# Fitting an antibody to the charged helices of SmbP

How does an antibody grip a surface where positive and negative charges sit side by side? The helical face considered here, on the metal-binding protein SmbP from Bacteroidota, mixes lysines, glutamates and histidines with a few nonpolar side chains. Any charge we bring to it may meet a partner and a repelling neighbour at once, and any polar group we bury must give up its water.

The target sequence is: MEKIIESHKNAAKHLEEAAKHHHEAAKHHEAASHDKAHQSTIKACGHTAVAKDSQKEILKQHVAKK

The starting antibody, a pair of heavy and light variable domains, is: VH: EVKLVESGGGLVQPGGSLKLSCAASGITFSKYDMSWVRQTPEKRLEWVAYILSNGGVTYYPDTVKGRFTISRDNAKNSLYLQMSSLRSEDTAMYYCARIGSGSYGSHYFDVWGAGTTVTVSS VL: DIQMTQSPSSLSASLGGKVTITCKASQDVLKYLAWYQHKPGKGPRLLIQYASRLQPDIPSRFTGSGSGRDYSFSISNLEPEDIAIYYCLQDSDDYTFGGGTQLEIK

The predicted pose of the binder on its target:
Amino acid sequence: MEKIIESHKNAAKHLEEAAKHHHEAAKHHEAASHDKAHQSTIKACGHTAVAKDSQKEILKQHVAKK
Amino acid sequence: EVKLVESGGGLVQPGGSLKLSCAASGITFSKYDMSWVRQTPEKRLEWVAYILSNGGVTYYPDTVKGRFTISRDNAKNSLYLQMSSLRSEDTAMYYCARIGSGSYGSHYFDVWGAGTTVTVSS
Amino acid sequence: DIQMTQSPSSLSASLGGKVTITCKASQDVLKYLAWYQHKPGKGPRLLIQYASRLQPDIPSRFTGSGSGRDYSFSISNLEPEDIAIYYCLQDSDDYTFGGGTQLEIK
């Protein structure tokens, strides 16, 4: 139970960080700073990957409870 | 309690190298992004490196990019900073910092160690 | 790079009084603004995140406000343990700290 709660919190944290970095990327594209936009995209994708790992752990814990 | 303990500071000549370590306890280390932040003799705080909890992405300010490398060993609950091509302006107290949960994707430093001193001087 | 201009660089005030510190960003930081307290021999302590959200263990006499480029931090009912250096931090795009404010109690 505590592991499921922590995994949800970790997923939420990283999904919010990914969204922030996508907003940064869009802002940099609008300013024609395409190199910075690329860097922000990489940060966003990195956080998304961490969130997906937490989601996989949540799914494992739900299956184990059955 | 969460505890971060830095080590590896010392005196080094310009152009030299030094590796800092940070031992974490009281947390599930592999769940947290981590960072290094330094305080200069002028009392300015400067961020120097960031690493994701899984080690997948690292990033740095331009001032240290190409000279500093952040890394982690989640099995040892340890964070590292490899510094090379050191300059006098790298003289500072170096802090290990944990990235906390923030609102709307904020990624502030919520837990800090007490620091380790690096002095770059001939 | 986002620059943070923190004012004043030093400040002297009486016990029980109130002080205000400001930070101005070179561009909109969208409330991604935190405030830290730093005392000698210790690491900095997070007081406020997201412009105005007080950390759980921090007394309510610490307050933060602002939006856009302009942010303020206040300490009311000053106590001796408030002697420290205070820093703002933007985390909108990478990290930039303000130059710091040394608070003295006279």

All the structures and binding effects that follow are computed, and none is measured. Numbering runs sequentially along each chain, and antibody residues are marked heavy or light. Each round is compared with the working design, the best one so far.

## Round 1

We begin in light CDR3 with light D94W, which is predicted to bind more weakly. The aspartate forms a salt bridge with target K43, while the tryptophan variant cannot be placed reliably. Trading that charge partner for a bulky, neutral ring is a plausible cause, and we keep the aspartate.

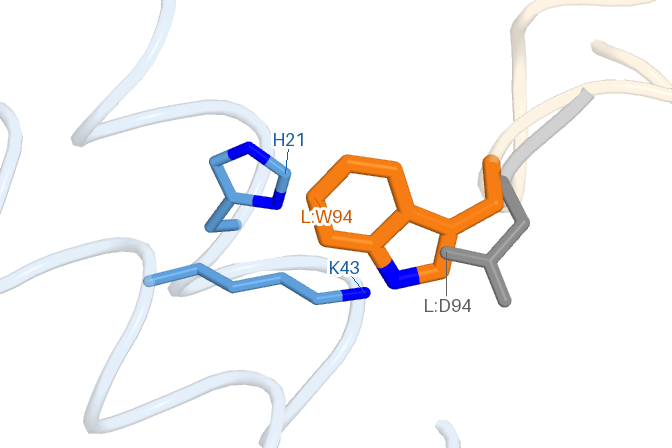
Light D94W is overlaid on the earlier pose near target H21 and K43, with the old side chain gray, the new one orange and target residues blue. Each close-up shows one of several predicted models, with close polar atoms joined by dashes; the text follows the consensus of the predictions, so the two can differ.

## Round 2

Heavy S103D, in CDR3, leaves predicted affinity about the same. The serine only grazes target E16, and the aspartate has no lasting partner. Heavy H107 gains a hydrogen bond to target E17, without evident benefit. Position 103 seems too peripheral for this charge to matter, and the working design stands.

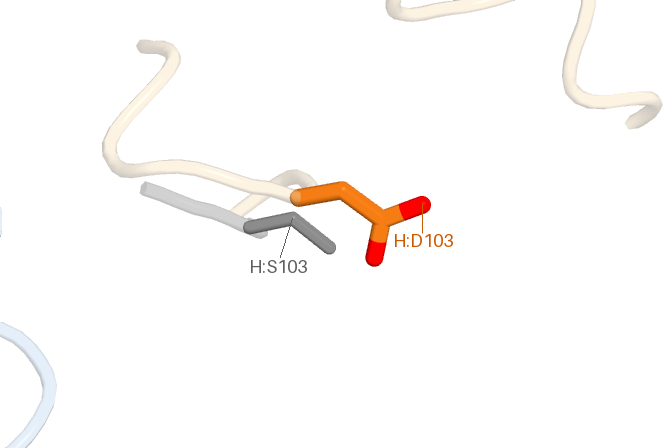
Heavy S103D is shown with no target residue near enough to draw.

## Round 3

Together, heavy I99G and heavy G105L are expected to reduce affinity. In this CDR3 loop, the backbone of heavy I99 hydrogen-bonds to target K13, and heavy G105 lies lightly against target E16, E17 and K20. The variant's binding geometry is uncertain. A new glycine could loosen the loop, or leucine could crowd those charged neighbours. We keep neither.

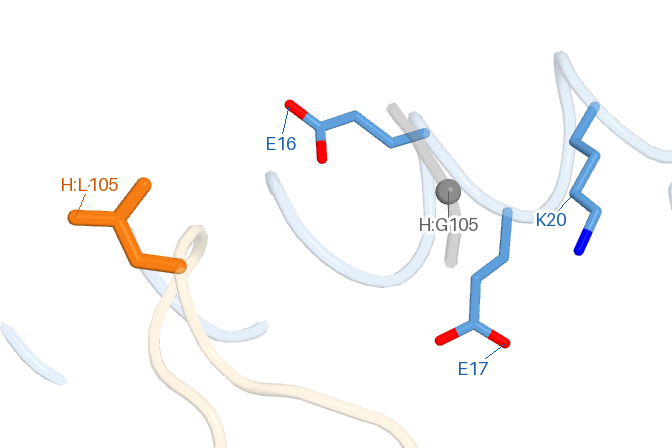
Heavy G105L is overlaid on the earlier pose beside target E16, E17 and K20.

## Round 4

With heavy Y59D, in CDR2, the antibody is predicted to bind more tightly. The tyrosine simply rests against target K43. The aspartate keeps that contact, adds a salt bridge to the lysine and also touches target Q39.

Its neighbours gain too: heavy Y50 hydrogen-bonds to target H47, heavy V57 meets K43, and the heavy T58 backbone hydrogen-bonds to Q39. A short, complementary charge apparently lets the whole loop settle better. This becomes the working design.

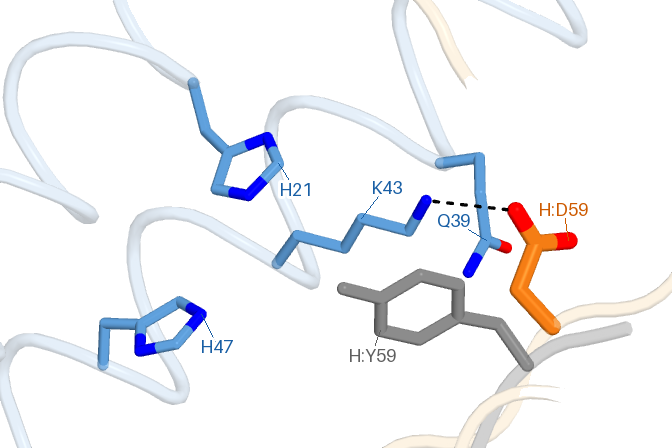
Heavy Y59D is shown with target H21, Q39, K43 and H47.

## Round 5

Light D93K reverses a charge in CDR3 and is expected to reduce affinity sharply. The aspartate sits near the like charge of target E24, so lysine might look attractive. But the aspartate also hydrogen-bonds to target H28, and with lysine no dependable pose emerges. The short hydrogen-bond acceptor may be worth more than the repulsion costs. It stays.

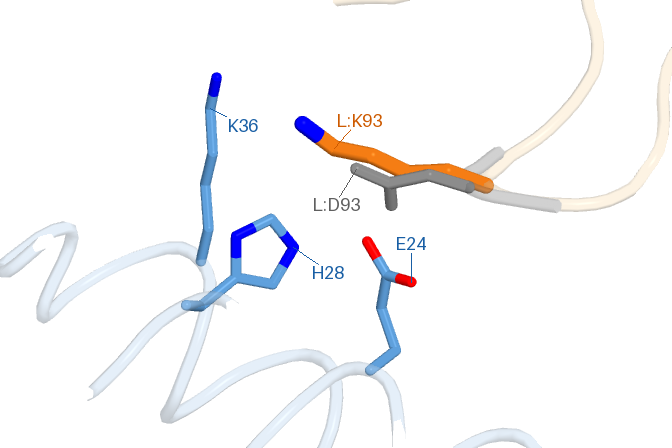
Light D93K is shown with target E24, H28 and K36.

## Round 6

The combination of heavy K31Y, heavy L52S and heavy G105R is predicted to bind far more weakly. Beforehand, heavy K31 in CDR1 forms a salt bridge with target E6, heavy L52 in CDR2 covers target G46, H47 and V50, and heavy G105 skirts E16, E17 and K20.

The new contacts are too uncertain to read. Serine would leave a largely nonpolar patch uncovered, and arginine needs much more room than glycine, but we cannot apportion the loss. We discard the set.

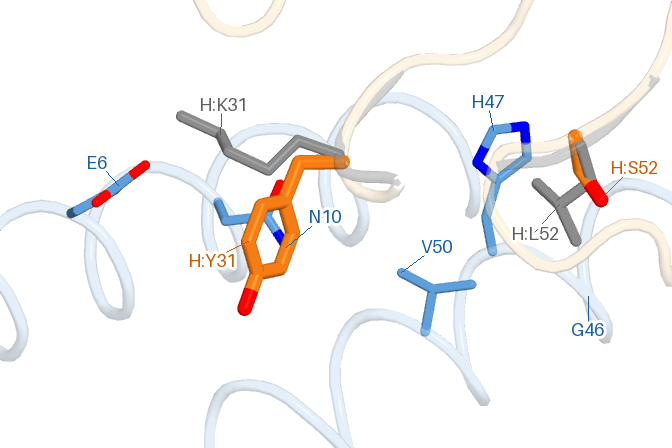
Heavy K31Y and L52S are overlaid on the earlier pose near target E6, N10, G46, H47 and V50.

## Round 7

Next come heavy D33F and heavy D59N, for which the expected affinity falls steeply. Heavy D33, in CDR1, lies near the like charge of target E17, while heavy D59 pairs with K43. The variant finds no convincing placement. Asparagine lacks the charge for that salt bridge, and phenylalanine may be too large for its polar surroundings. Both aspartates remain.

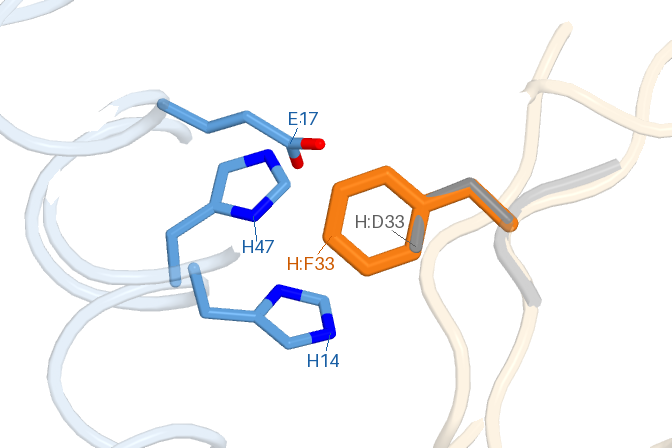
Heavy D33F is overlaid on the earlier pose near target H14, E17 and H47.

## Round 8

Light Y32S, in CDR1, gives an antibody predicted to bind more weakly. The tyrosine lies against target K20, whereas serine makes no sustained contact. Lysine has a long hydrocarbon stem beneath its charge, and an aromatic ring can cover it in a way that serine cannot. That probably explains the loss, and we retain the tyrosine.

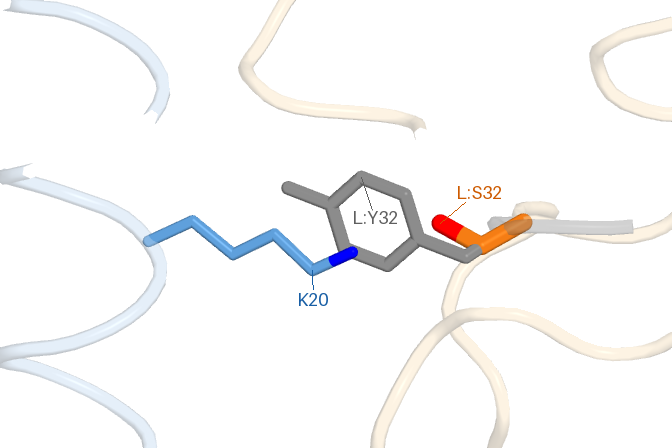
Light Y32S is shown beside target K20.

## Round 9

A large drop in affinity is expected from heavy Y50F with light D91G. Heavy Y50, in CDR2, leans on target K43 and hydrogen-bonds to H47. Light D91, in CDR3, holds target K20 through a salt bridge and a backbone hydrogen bond.

The variant's pose is unreliable, but chemically it lacks both the hydroxyl and the carboxylate. Either could matter, as could the flexibility of glycine. The working design is unchanged.

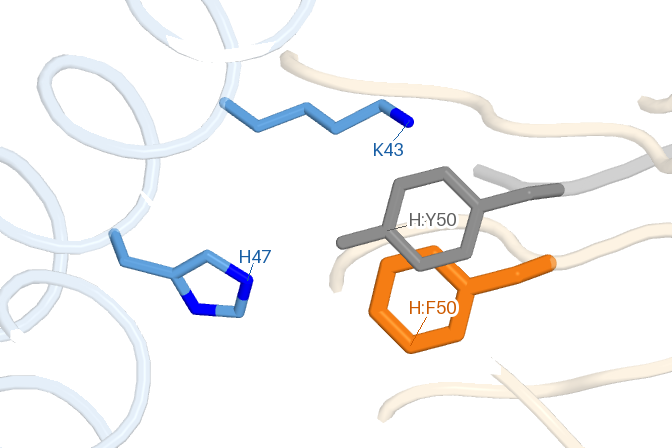
Heavy Y50F is shown with target K43 and H47.

## Round 10

Heavy V57I and light Y32F, both conservative replacements, are together predicted to weaken binding. Isoleucine in heavy CDR2 touches target I42 and K43 just as valine does, and phenylalanine still lies against target K20. The contacts therefore do not explain the result. We keep the valine and the tyrosine.

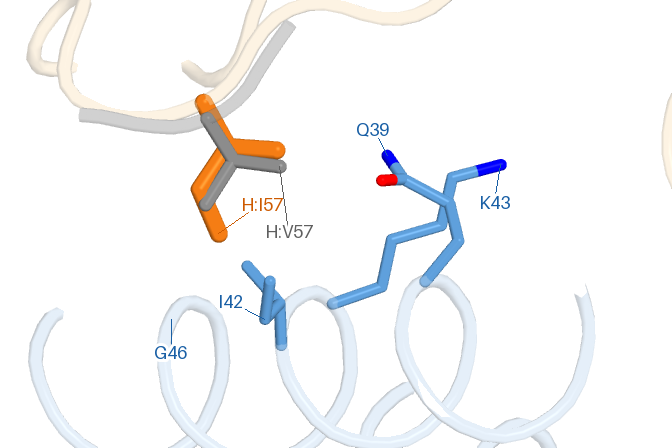
Heavy V57I is shown with target Q39, I42, K43 and G46.

## Round 11

With heavy Y50E, heavy N54V and light S92Y, the antibody is predicted to bind much more weakly. In the working design, heavy Y50 engages target K43 and H47, heavy N54 in CDR2 rests on V50, and light S92 in CDR3 brushes K20 and E24.

No trustworthy arrangement is found for the variant. Losing the ring at heavy 50 or adding one at light 92 could disturb the fit, though neither is tested alone. None of these is carried forward.

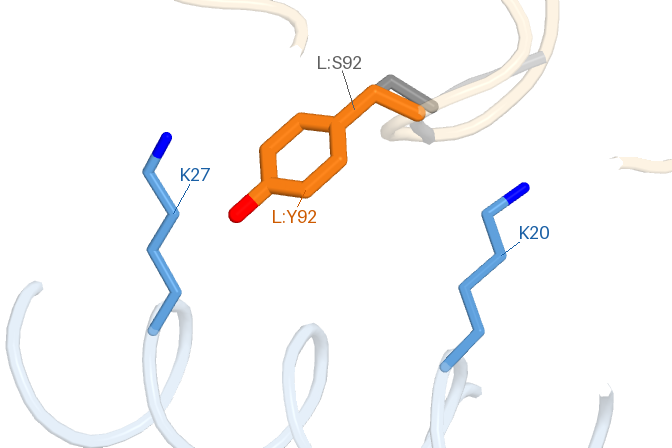
Light S92Y is shown with target K20 and K27.

## Round 12

Pairing heavy D33K with light D93H is expected to reduce affinity greatly. Each replacement removes an acid near a target glutamate, E17 for heavy D33 and E24 for light D93, yet the complex becomes poorly defined. Light D93 also supplies the hydrogen bond to target H28, which histidine may not reproduce. As in round 5, nearby like charges seem a poor guide on their own, and both aspartates stay.

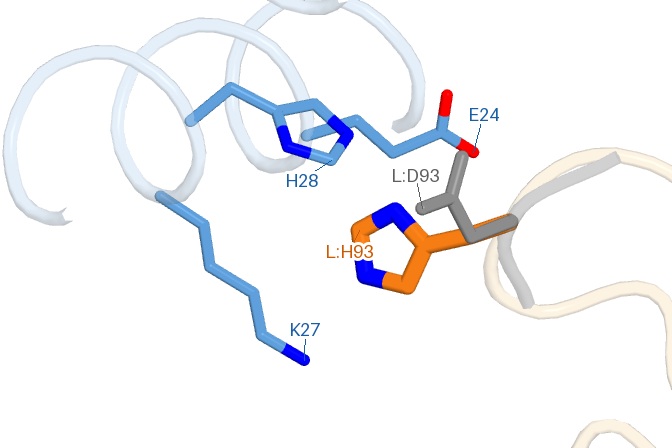
Light D93H is overlaid on the earlier pose near target E24, K27 and H28.

## Round 13

Heavy K31N and light S92T are jointly expected to enhance affinity. The asparagine gives up the lysine's salt bridge to target E6 and only skims E6, N10, K13 and H14. At light 92, a glancing contact becomes a backbone hydrogen bond to target K20.

Light D93 now touches target E24 and adds hydrogen bonds to H21 and S40, while light D91 and light D94 lose their salt bridges to K20 and K43. A reseated light CDR3 may more than repay those lost charge pairs. We carry both replacements forward without knowing their separate effects.

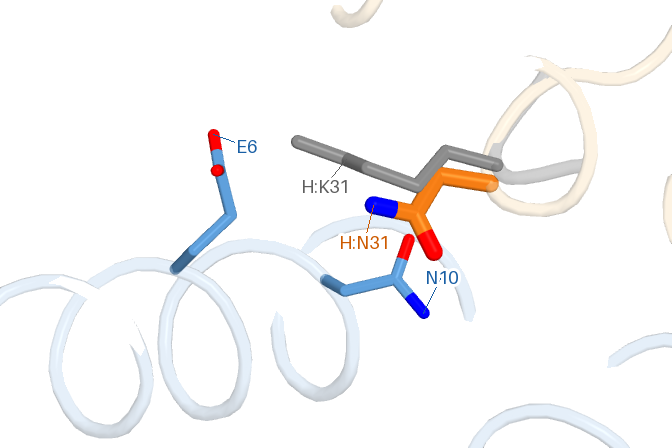
Heavy K31N is shown with target E6 and N10.

## Round 14

The variant carrying heavy Y32L, heavy I99E and heavy H107S is predicted to bind more tightly. In CDR1, heavy 32 loses its faint contact with target K13. Heavy I99 by now only grazes that lysine, whereas glutamate lies against it and forms a salt bridge, despite nearby target E17. At heavy 107 in CDR3, histidine hydrogen-bonds to both E17 and K20, and serine keeps only the bond to K20.

The new charge pair is a plausible source of the gain, although it is not isolated. All three replacements enter the working design.

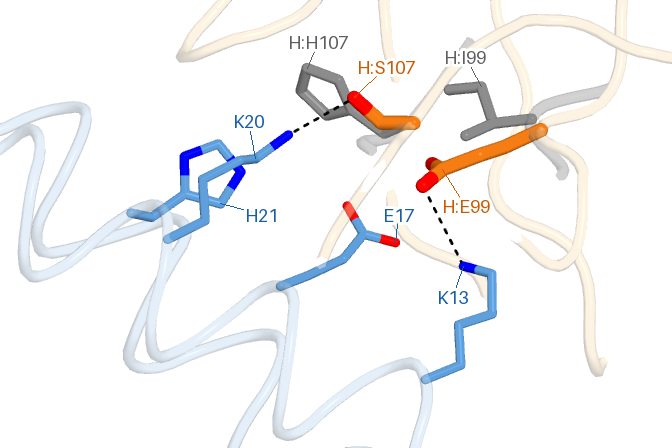
Heavy H107S and I99E are shown with target K13, E17, K20 and H21.

## Round 15

Light L30D in CDR1 and light Q55A in CDR2 are together expected to enhance affinity. The leucine has only fleeting contact with target E24 and K27, and the aspartate has no persistent partner. Light 55 makes no stable contact before or after. Direct contacts offer no explanation, and we adopt the pair.

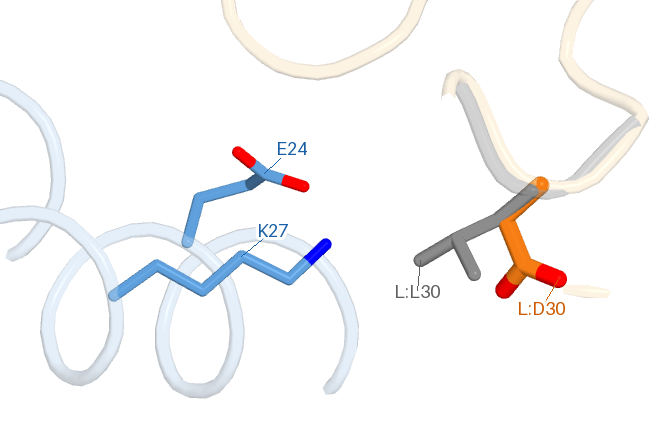
Light L30D is shown with target E24 and K27.

## Round 16

Heavy S106E with heavy S107Y, both in CDR3, is predicted to bind far more weakly. Heavy S106 lightly touches target E17 and K20, and heavy S107 hydrogen-bonds to K20. Neither new side chain holds a contact.

Heavy E99 also loses its salt bridge to K13, and the backbones of heavy Y104 and G105 lose hydrogen bonds to target E16 and K20. Light T92 gains a contact with E24, evidently too little to compensate. The larger residues seem to displace the loop, so we keep the serines.

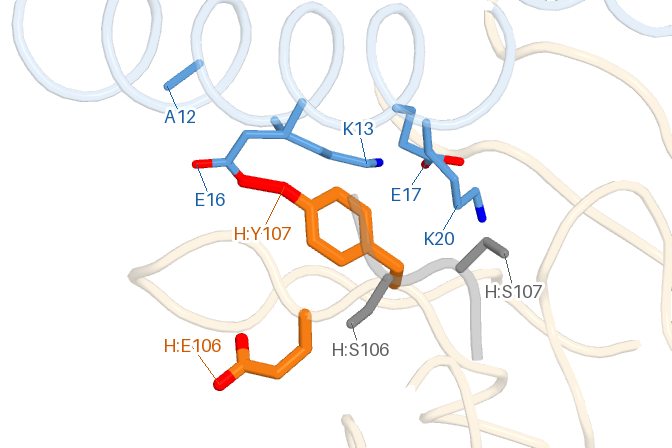
Heavy S107Y and S106E are shown with target A12, K13, E16, E17 and K20.

## Round 17

Heavy L52F, heavy N54T and heavy T58R, all in CDR2, are expected to reduce affinity. Phenylalanine keeps the leucine's contacts with target G46, H47 and V50 and extends to K43. Threonine at 54 is in looser contact with V50 than asparagine, while arginine at 58 preserves the backbone hydrogen bond to Q39.

Meanwhile, heavy Y50 loses its hydrogen bond to H47, and heavy V57 loses touch with K43. The larger ring may intrude on these neighbours, and arginine may repel the lysine. We leave the loop as it was.

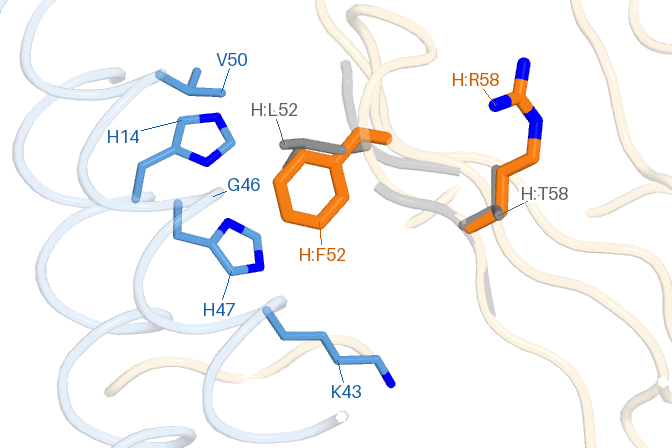
Heavy L52F and T58R are shown with target H14, K43, G46, H47 and V50.

## What this target wants

The best design is the one from round 15. It carries heavy K31N, Y32L, Y59D, I99E and H107S, with light L30D, Q55A and S92T. It is predicted to bind far more tightly than the starting antibody, with a confidently modelled interface.

Its sequence is: VH: EVKLVESGGGLVQPGGSLKLSCAASGITFSNLDMSWVRQTPEKRLEWVAYILSNGGVTDYPDTVKGRFTISRDNAKNSLYLQMSSLRSEDTAMYYCAREGSGSYGSSYFDVWGAGTTVTVSS VL: DIQMTQSPSSLSASLGGKVTITCKASQDVDKYLAWYQHKPGKGPRLLIQYASRLAPDIPSRFTGSGSGRDYSFSISNLEPEDIAIYYCLQDTDDYTFGGGTQLEIK

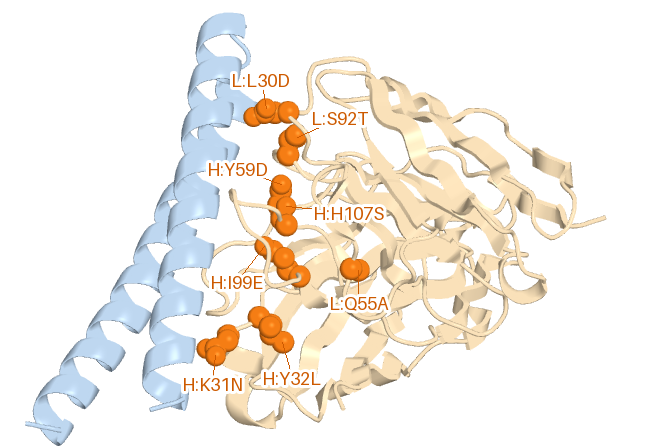
The final complex shows the target in pale blue, the antibody in pale orange and the side chains that differ from the start as orange spheres.

The predictions favor giving the target's lysines well-placed acidic partners. Heavy D59 against K43 has the clearest support, since that replacement is tested alone. Heavy E99 pairs with K13, and light D1, in the framework, pairs with K36. Target K20 is held differently, by the ring of light Y32 and by hydrogen bonds from heavy S107 and the backbones of heavy G105, light D91 and light T92.

They also favor a short acid at light 93, which hydrogen-bonds to target H21, H28 and S40, and a tyrosine at heavy 50, whose hydroxyl can reach H47. Moderately sized nonpolar side chains, heavy L52 and V57, suit the patch around target I42, G46 and V50.

The predictions argue against enlarging the small residues at heavy 105 to 107, although that evidence comes from combined replacements. They likewise discourage removing heavy D33 or light D93 merely because a target glutamate is close. On this surface, they favor judging each charge by the whole network of contacts around it.